# Designing a minibinder against TsaE

The target is TsaE from Bacteroidota, a protein involved in making the tRNA modification threonylcarbamoyladenosine. The site spans several strands, their neighboring loops and a helical patch, and the binder is a 63-residue, three-helix protein. Nothing here is measured in an experiment: structures and binding effects are all computational predictions.

Target sequence: MAADNEIIVQSVLALDEVASRILNTYPDSRVFAFHGSMGAGKTTLIKSLCKQLGVDATVSSPTFTIINEYVAEDGIYIYHFDFYRLKSAREAFDTGAADYLSGGGYCFIEWPEVAPEILPDGTIHISILPGSGESERLILIGHSIAASAD

Starting binder: NKKKEYRRLLKLAKKKVKEGVFPPKYLKYLNRAEKALEEGEDAEEADKEILKDVVNFLKFFFK

Computed backbone of the complex, before any changes:
Amino acid sequence: MAADNEIIVQSVLALDEVASRILNTYPDSRVFAFHGSMGAGKTTLIKSLCKQLGVDATVSSPTFTIINEYVAEDGIYIYHFDFYRLKSAREAFDTGAADYLSGGGYCFIEWPEVAPEILPDGTIHISILPGSGESERLILIGHSIAASAD
Amino acid sequence: NKKKEYRRLLKLAKKKVKEGVFPPKYLKYLNRAEKALEEGEDAEEADKEILKDVVNFLKFFFK
């Protein structure tokens, strides 16, 4: 197991580099869950990921629509989820999100803690924490340590 | 019981910092989260936000 990378970003403009690093480190992964407070940079990082994948459209958080859909340059679908307004995991399942998560397209999920049960094994988890300055962030990237590690 | 689980997650995470799994800088955030957990509603808002962010990530990491 490789240790998860610590990335300190002094400006949100450096997030394109972080996005490229994420995709290069996990080239076979499709489902990415983003943890962090409102304003931490989750949507900005997702915009950068979409840009790297060839999305030319304006990307915004789907807080009210729950799921926004984009098409990457090579024709792969990208689904951007925001579970913030959902009241339960049951509501997430009722949106049909599980079908998207298993469908082979990219899935970028904000507020995954609202519906942890819906996330497939192998989901890459990204935590964005504030650093010492207004624009600085600590970004942790990793996958779960299996329960068998107990 | 939430406090007990959060203490367990923070303890495990500190162990993973010592083992080199988590970067050394993460320890500052774990200490802030622990302080917020002990202070409860009296904690600074920034520390409460750190606690929430940290435990939400760690729940998936140690599930």

Each step edits the binder and is compared with the incumbent, the best design so far.

## The binder's tail and first helix

Step 1 puts isoleucine in place of Phe62, a tail residue that only grazes the target's Ile145. Does the variant gain or lose affinity?

Prediction: It gains affinity and becomes the incumbent. Ile62 packs against the target's Ile145 and Ala147, while binder residues 60 and 63 add backbone hydrogen bonds to the target's Ser144 and Ile145. The smaller, branched side chain probably lets the two chains lie closer together.

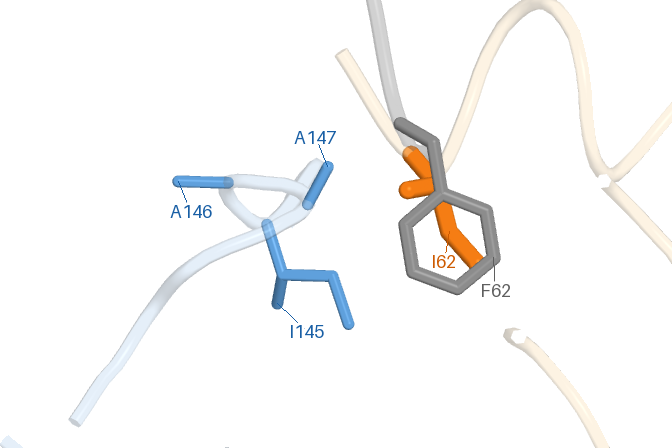
Isoleucine in place of Phe62 beside Ile145 and Ala147, with the old side chain gray, the new one orange and target residues blue. Dashes in these pictures mark polar contacts in a single prediction; a bond that most other predictions lack is treated as absent in the text.

Step 2 tries valine in place of Lys16, which rests on the target's Ile145 from helix 1. Is binding preserved, improved or reduced?

Prediction: Greatly reduced. No reliable binding arrangement emerges. Valine may lack the reach of lysine's long hydrocarbon stem.

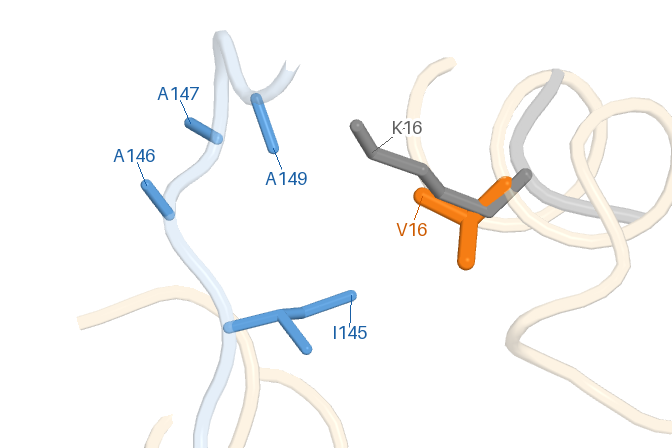
Valine in place of Lys16, with the target's Ile145 to Ala147.

## Across the binder's three helices

Step 3 combines arginine in place of Lys15, phenylalanine in place of Tyr26, glutamine in place of Glu49 and leucine in place of Phe60. Lys15 has no lasting target contact, Tyr26 covers the target's Leu129, Leu138 and Leu140, and Glu49 brushes its Ser37. Phe60 sits among the target's His35, Pro112, Glu113, Pro116, Leu119 and His125. How does the interaction change?

Prediction: It is enhanced, and all four edits carry forward. Arg15 stays off the target, Phe26 keeps the same leucines, and Gln49 packs against Ser37. Leu60 retains the pocket apart from Leu119, though the backbone bond to Ser144 goes. Leucine may fit more comfortably, but no edit can be credited individually.

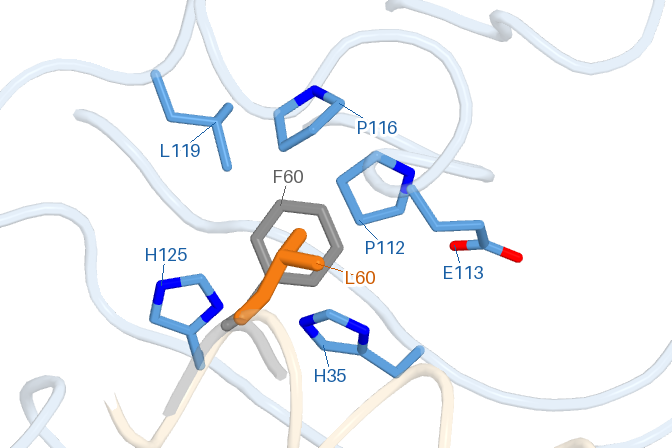
Leucine in place of Phe60, with the target's His35, Pro116 and His125.

Step 4 introduces phenylalanine in place of Tyr29, tyrosine in place of Asn56, phenylalanine in place of Ile62 and arginine in place of Lys63. Tyr29 lies on the target's Leu129, Pro130 and Leu138 and hydrogen-bonds to Pro130's backbone, while Asn56 touches its Glu113. Ile62 and Lys63 hold the target's Ser144 to Ala147 stretch, and Lys63 forms a salt bridge with its Asp121. Is this predicted to strengthen or weaken binding?

Prediction: It weakens binding sharply, and the binder shifts. Tyr56 finds the target's His35 and His125, but both edited tail residues disengage, and Phe29, having no hydroxyl, loses the Pro130 bond. Either loss could contribute.

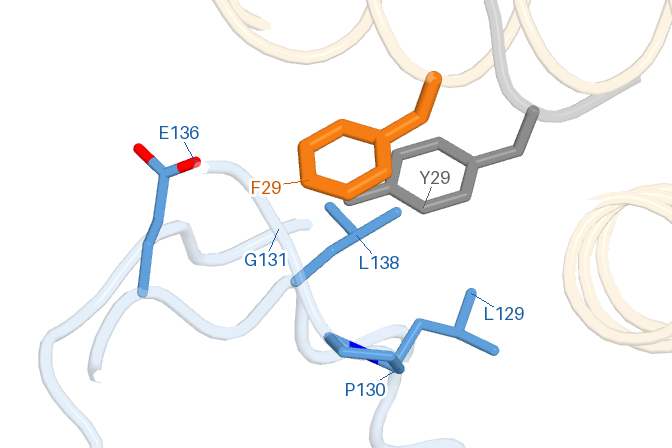
Phenylalanine in place of Tyr29, with the target's Leu129, Pro130 and Leu138.

Step 5 places arginine at both Lys11, which has no stable target contact, and Leu12, which packs against the target's Ala147. Does affinity rise or fall?

Prediction: It falls steeply, with no dependable placement of the binder. Replacing a nonpolar contact with a charge is a plausible cause, although this pair cannot establish it.

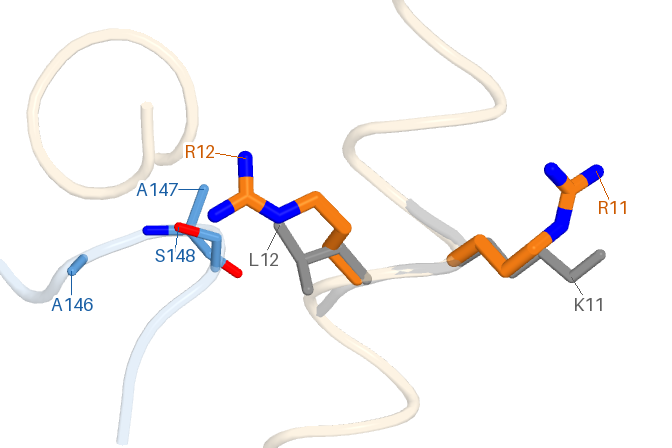
Arginines in place of Lys11 and Leu12, with the target's Ala146 to Ser148.

Step 6 uses histidine in place of Lys28, serine in place of Gln49, tyrosine in place of Leu60 and methionine in place of Phe61. Lys28 skims the target's Ser132, Gln49 touches its Ser37, and Leu60 fills the pocket by its His35. Phe61 spans the target's His125 and Gly142 to Ile145. Is binding preserved, improved or reduced?

Prediction: Much reduced. Ser49 hydrogen-bonds to Ser37, but His28 makes no lasting contact, Tyr60 gives up Pro112 and Glu113 while reaching Leu119, and Met61 stops packing against Ser144 and Ile145. Poorer packing at the end of helix 3 may outweigh the new bond.

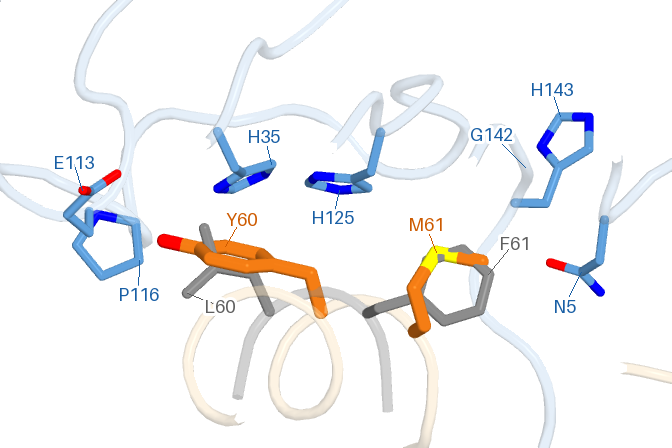
Tyrosine in place of Leu60 and methionine in place of Phe61, with the target's His35, Pro116 and His125.

Step 7 brings glutamate in place of Lys16, alanine in place of Pro23, asparagine in place of Asp53 and aspartate in place of Leu60. On the target, the old residues respectively touch Ile145, Leu140, Gly36 and Ser37, and the His35 pocket. What happens to the interaction?

Prediction: It is greatly diminished, and no convincing complex forms. Aspartate would bury a charge near the target's acidic Glu113, but the other edits may also hurt.

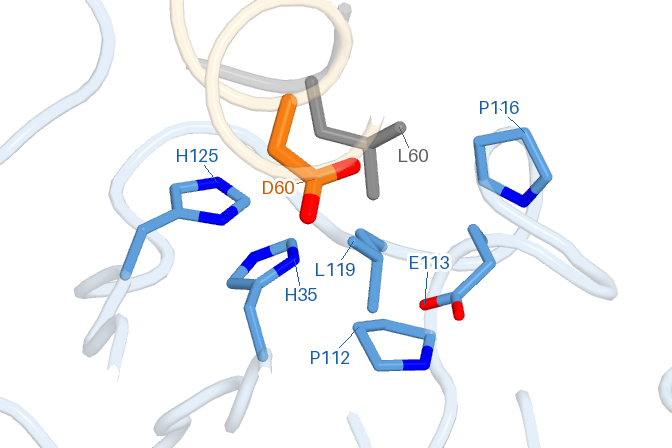
Aspartate in place of Leu60, with the target's His35, Glu113 and Pro116.

## The binder's first helix and connecting loops

Step 8 pairs arginine in place of Leu12, the partner of the target's Ala147, with glutamine in place of Lys28, which lightly touches its Ser132. Should binding strengthen or weaken?

Prediction: It weakens greatly. The binder shifts, leaving Arg12 without a steady partner and Gln28 just grazing the target's Ser132 and Glu136. The binder's Lys16 also leaves Ile145, suggesting that helix 1 loses its seat.

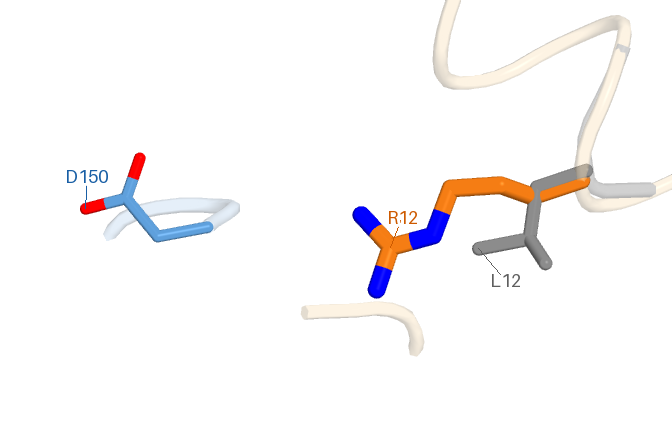
Arginine in place of Leu12, with the target's Asp150.

Step 9 couples arginine in place of Leu12, again beside the target's Ala147, with serine in place of Glu44, a loop residue without a regular target partner. Is affinity gained or lost?

Prediction: Much affinity is lost, and the binder's position becomes uncertain. Suspicion grows around Arg12, the edit shared with steps 5 and 8.

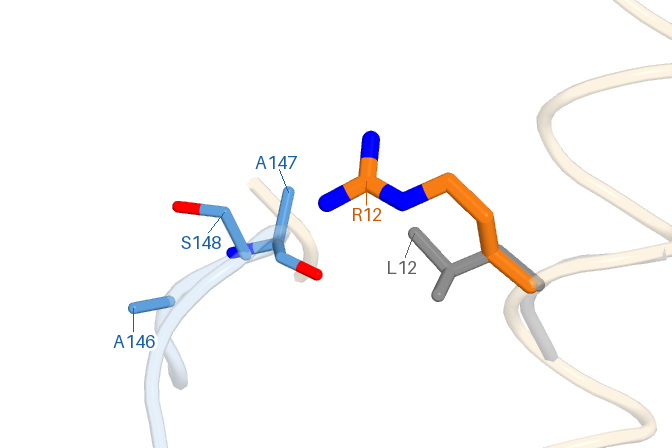
Arginine in place of Leu12, with the target's Ala146 to Ser148.

Step 10 has arginine in place of Gly20, aspartate in place of Val21, histidine in place of Asp53 and tryptophan in place of Phe61. Gly20 grazes the target's Ala2, and Val21 touches its Ile145 and makes a backbone hydrogen bond to its Asn5. Asp53 lies against the target's Gly36 and Ser37, and Phe61 against its His125 and Gly142 to Ile145. Is binding preserved, improved or reduced?

Prediction: Severely reduced, with the binder docked differently. Arg20 and Asp21 hold nothing steadily, His53 moves to the target's Ser127 and Leu129, and Trp61 to its Asn5. Added bulk and charge may be incompatible with the earlier fit.

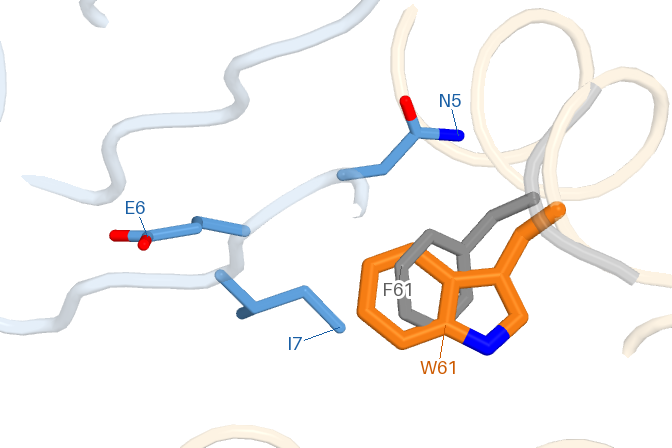
Tryptophan in place of Phe61, with the target's Asn5 to Ile7.

Step 11 tests alanine in place of Lys16, the helix 1 contact with the target's Ile145. How is the interaction altered?

Prediction: It is greatly diminished, with no trustworthy bound arrangement. Alanine favors helices, so its sharing valine's fate suggests that lysine's length or charge matters.

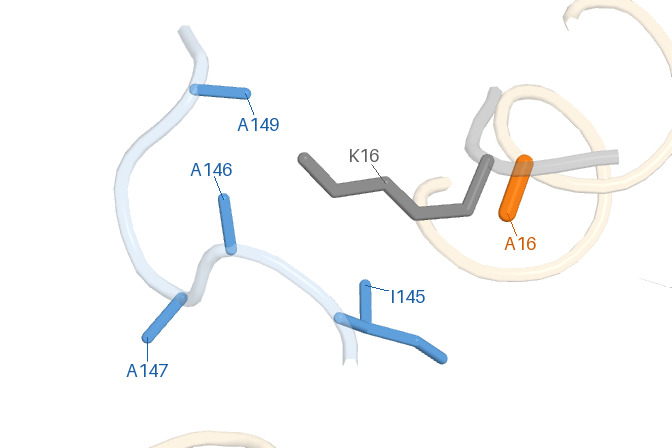
Alanine in place of Lys16, with the target's Ile145 to Ala147.

Step 12 makes a single edit, arginine in place of Leu12, next to the target's Ala147. Is binding expected to strengthen or weaken?

Prediction: It weakens sharply, and the binder finds no settled position. Arg12 is therefore enough to cause a large loss, probably because its charged tip suits this nonpolar contact poorly.

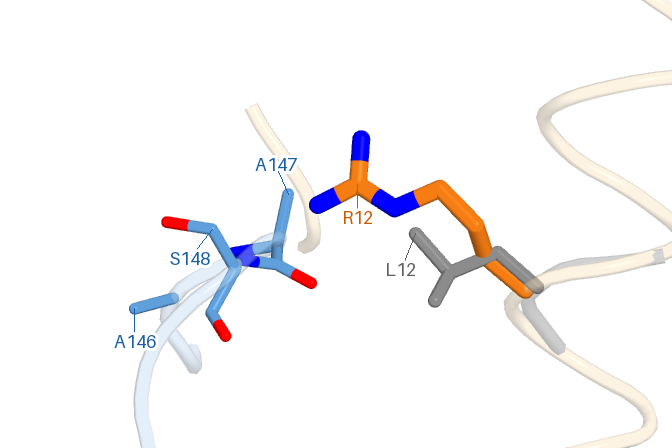
Arginine alone in place of Leu12, with the target's Ala146 to Ser148.

Step 13 sets proline in place of Glu41, a loop residue with no sustained target contact. Does the variant gain or lose affinity?

Prediction: It loses a great deal, and no reliable complex appears. Contacts do not explain this, though proline might distort the turn between helices 2 and 3.

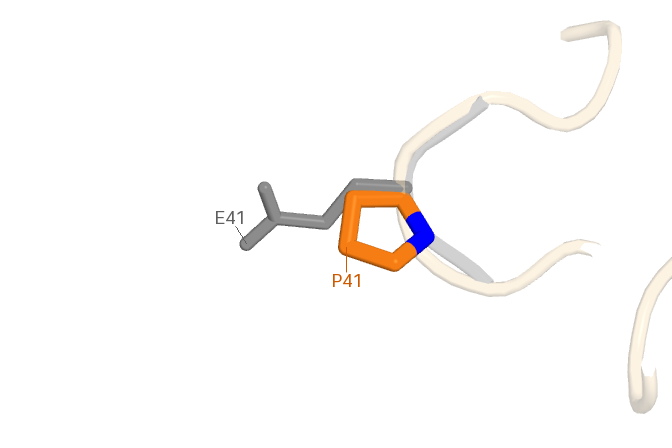
Proline in place of Glu41, with no target residue close enough to show.

## The binder's second helix and the target's leucines

Step 14 puts tyrosine in place of Phe26 and asparagine in place of Tyr29. Phe26 covers the target's Leu129, Leu138 and Leu140, while Tyr29 packs against its Leu129, Pro130 and Leu138 and bonds to Pro130's backbone. Is binding preserved, improved or reduced?

Prediction: Improved, making this the incumbent. Tyr26 keeps the leucines, and Asn29 keeps Leu129 and the Pro130 hydrogen bond. The binder's Asp53 and Asn56 gain hydrogen bonds to the target's Ser37 backbone and Glu113, respectively. A smaller residue 29 may let helix 3 settle more favorably.

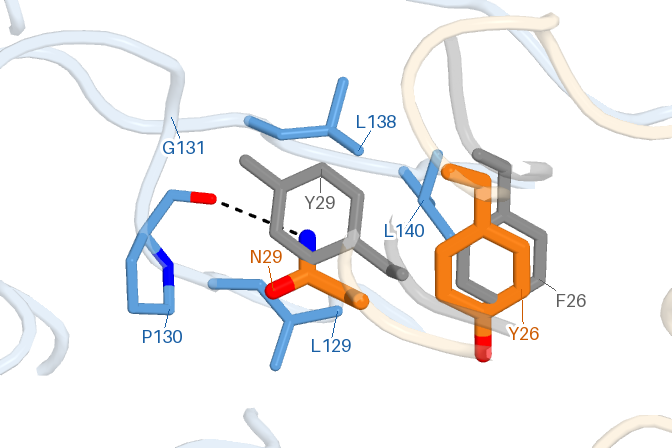
Tyrosine in place of Phe26 and asparagine in place of Tyr29, with the target's Leu129, Pro130, Leu138 and Leu140.

Step 15 returns tyrosine in place of Asn29, which touches the target's Leu129 and bonds to its Pro130. How does this alter the interaction?

Prediction: It is greatly diminished, with no credible docking. Asn29 thus matters in this background. Earlier incumbents tolerated Tyr29, even alongside Tyr26, so the preference seems to depend on the rest of the sequence.

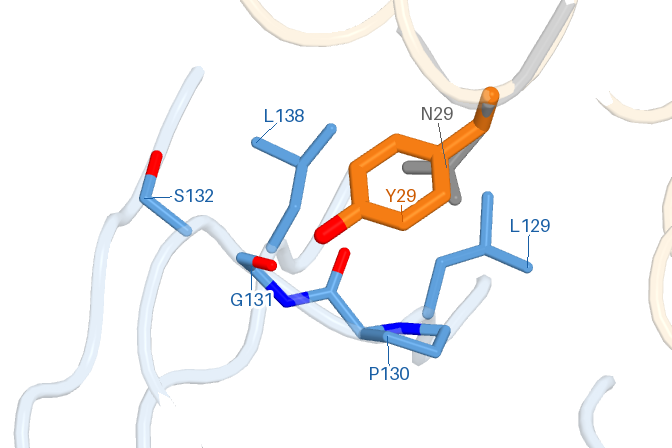
Tyrosine in place of Asn29, with the target's Leu129, Pro130 and Leu138.

Step 16 joins tyrosine in place of Asn29, the partner of the target's Leu129 and Pro130, with histidine in place of Leu51, a helix 3 residue without steady target contact. Is binding predicted to strengthen or weaken?

Prediction: It weakens greatly, again without a reliable placement. Tyr29 alone does as much, so histidine offers no rescue and its own effect remains unknown.

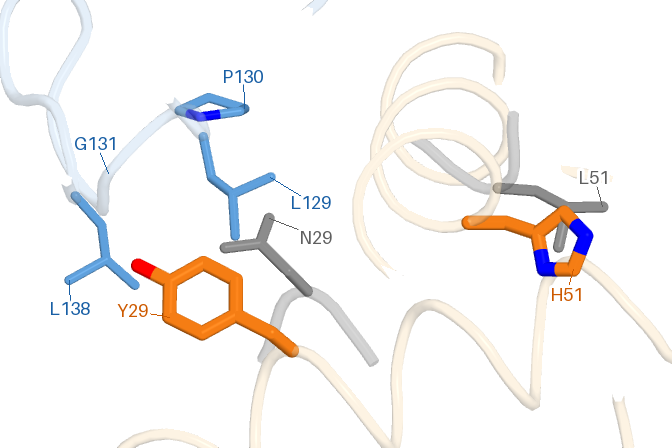
Tyrosine in place of Asn29 and histidine in place of Leu51, with the target's Leu129, Pro130 and Leu138.

## What the target favors

The best design comes from step 14, with a confidently modelled interface and far better predicted binding than the start. It carries Arg15, Asn29, Gln49, Leu60 and Ile62, with Tyr26 restored.

Final binder: NKKKEYRRLLKLAKRKVKEGVFPPKYLKNLNRAEKALEEGEDAEEADKQILKDVVNFLKLFIK

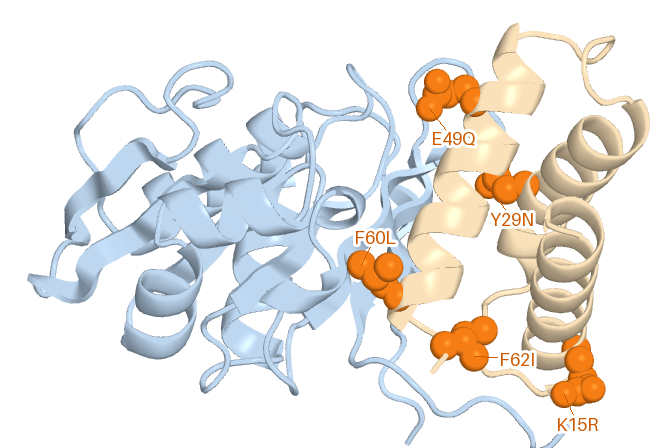
The final complex, with the target pale blue, the binder pale orange and side chains that differ from the start as orange spheres.

The predictions favor an aromatic ring at binder position 26 over the target's Leu129, Leu138 and Leu140, beside a compact Asn29 that bonds to the target's Pro130 backbone. On helix 3, the favored design uses polar Asp53 and Asn56 for the target's Ser37 and Glu113, with Phe57 on its His35, Ser127 and Leu140 and Leu60 in the pocket by Pro116. Support for these helix 3 choices comes from contacts and combined edits only.

The target's Ser144 to Ala147 stretch is best served in the models by nonpolar packing from the binder's Leu12, Phe61, Ile62 and the stem of Lys16, plus backbone hydrogen bonds from Phe61 and Lys63. The predictions argue against arginine at binder position 12, short side chains at 16, proline at 41 and, in the final background, tyrosine at 29.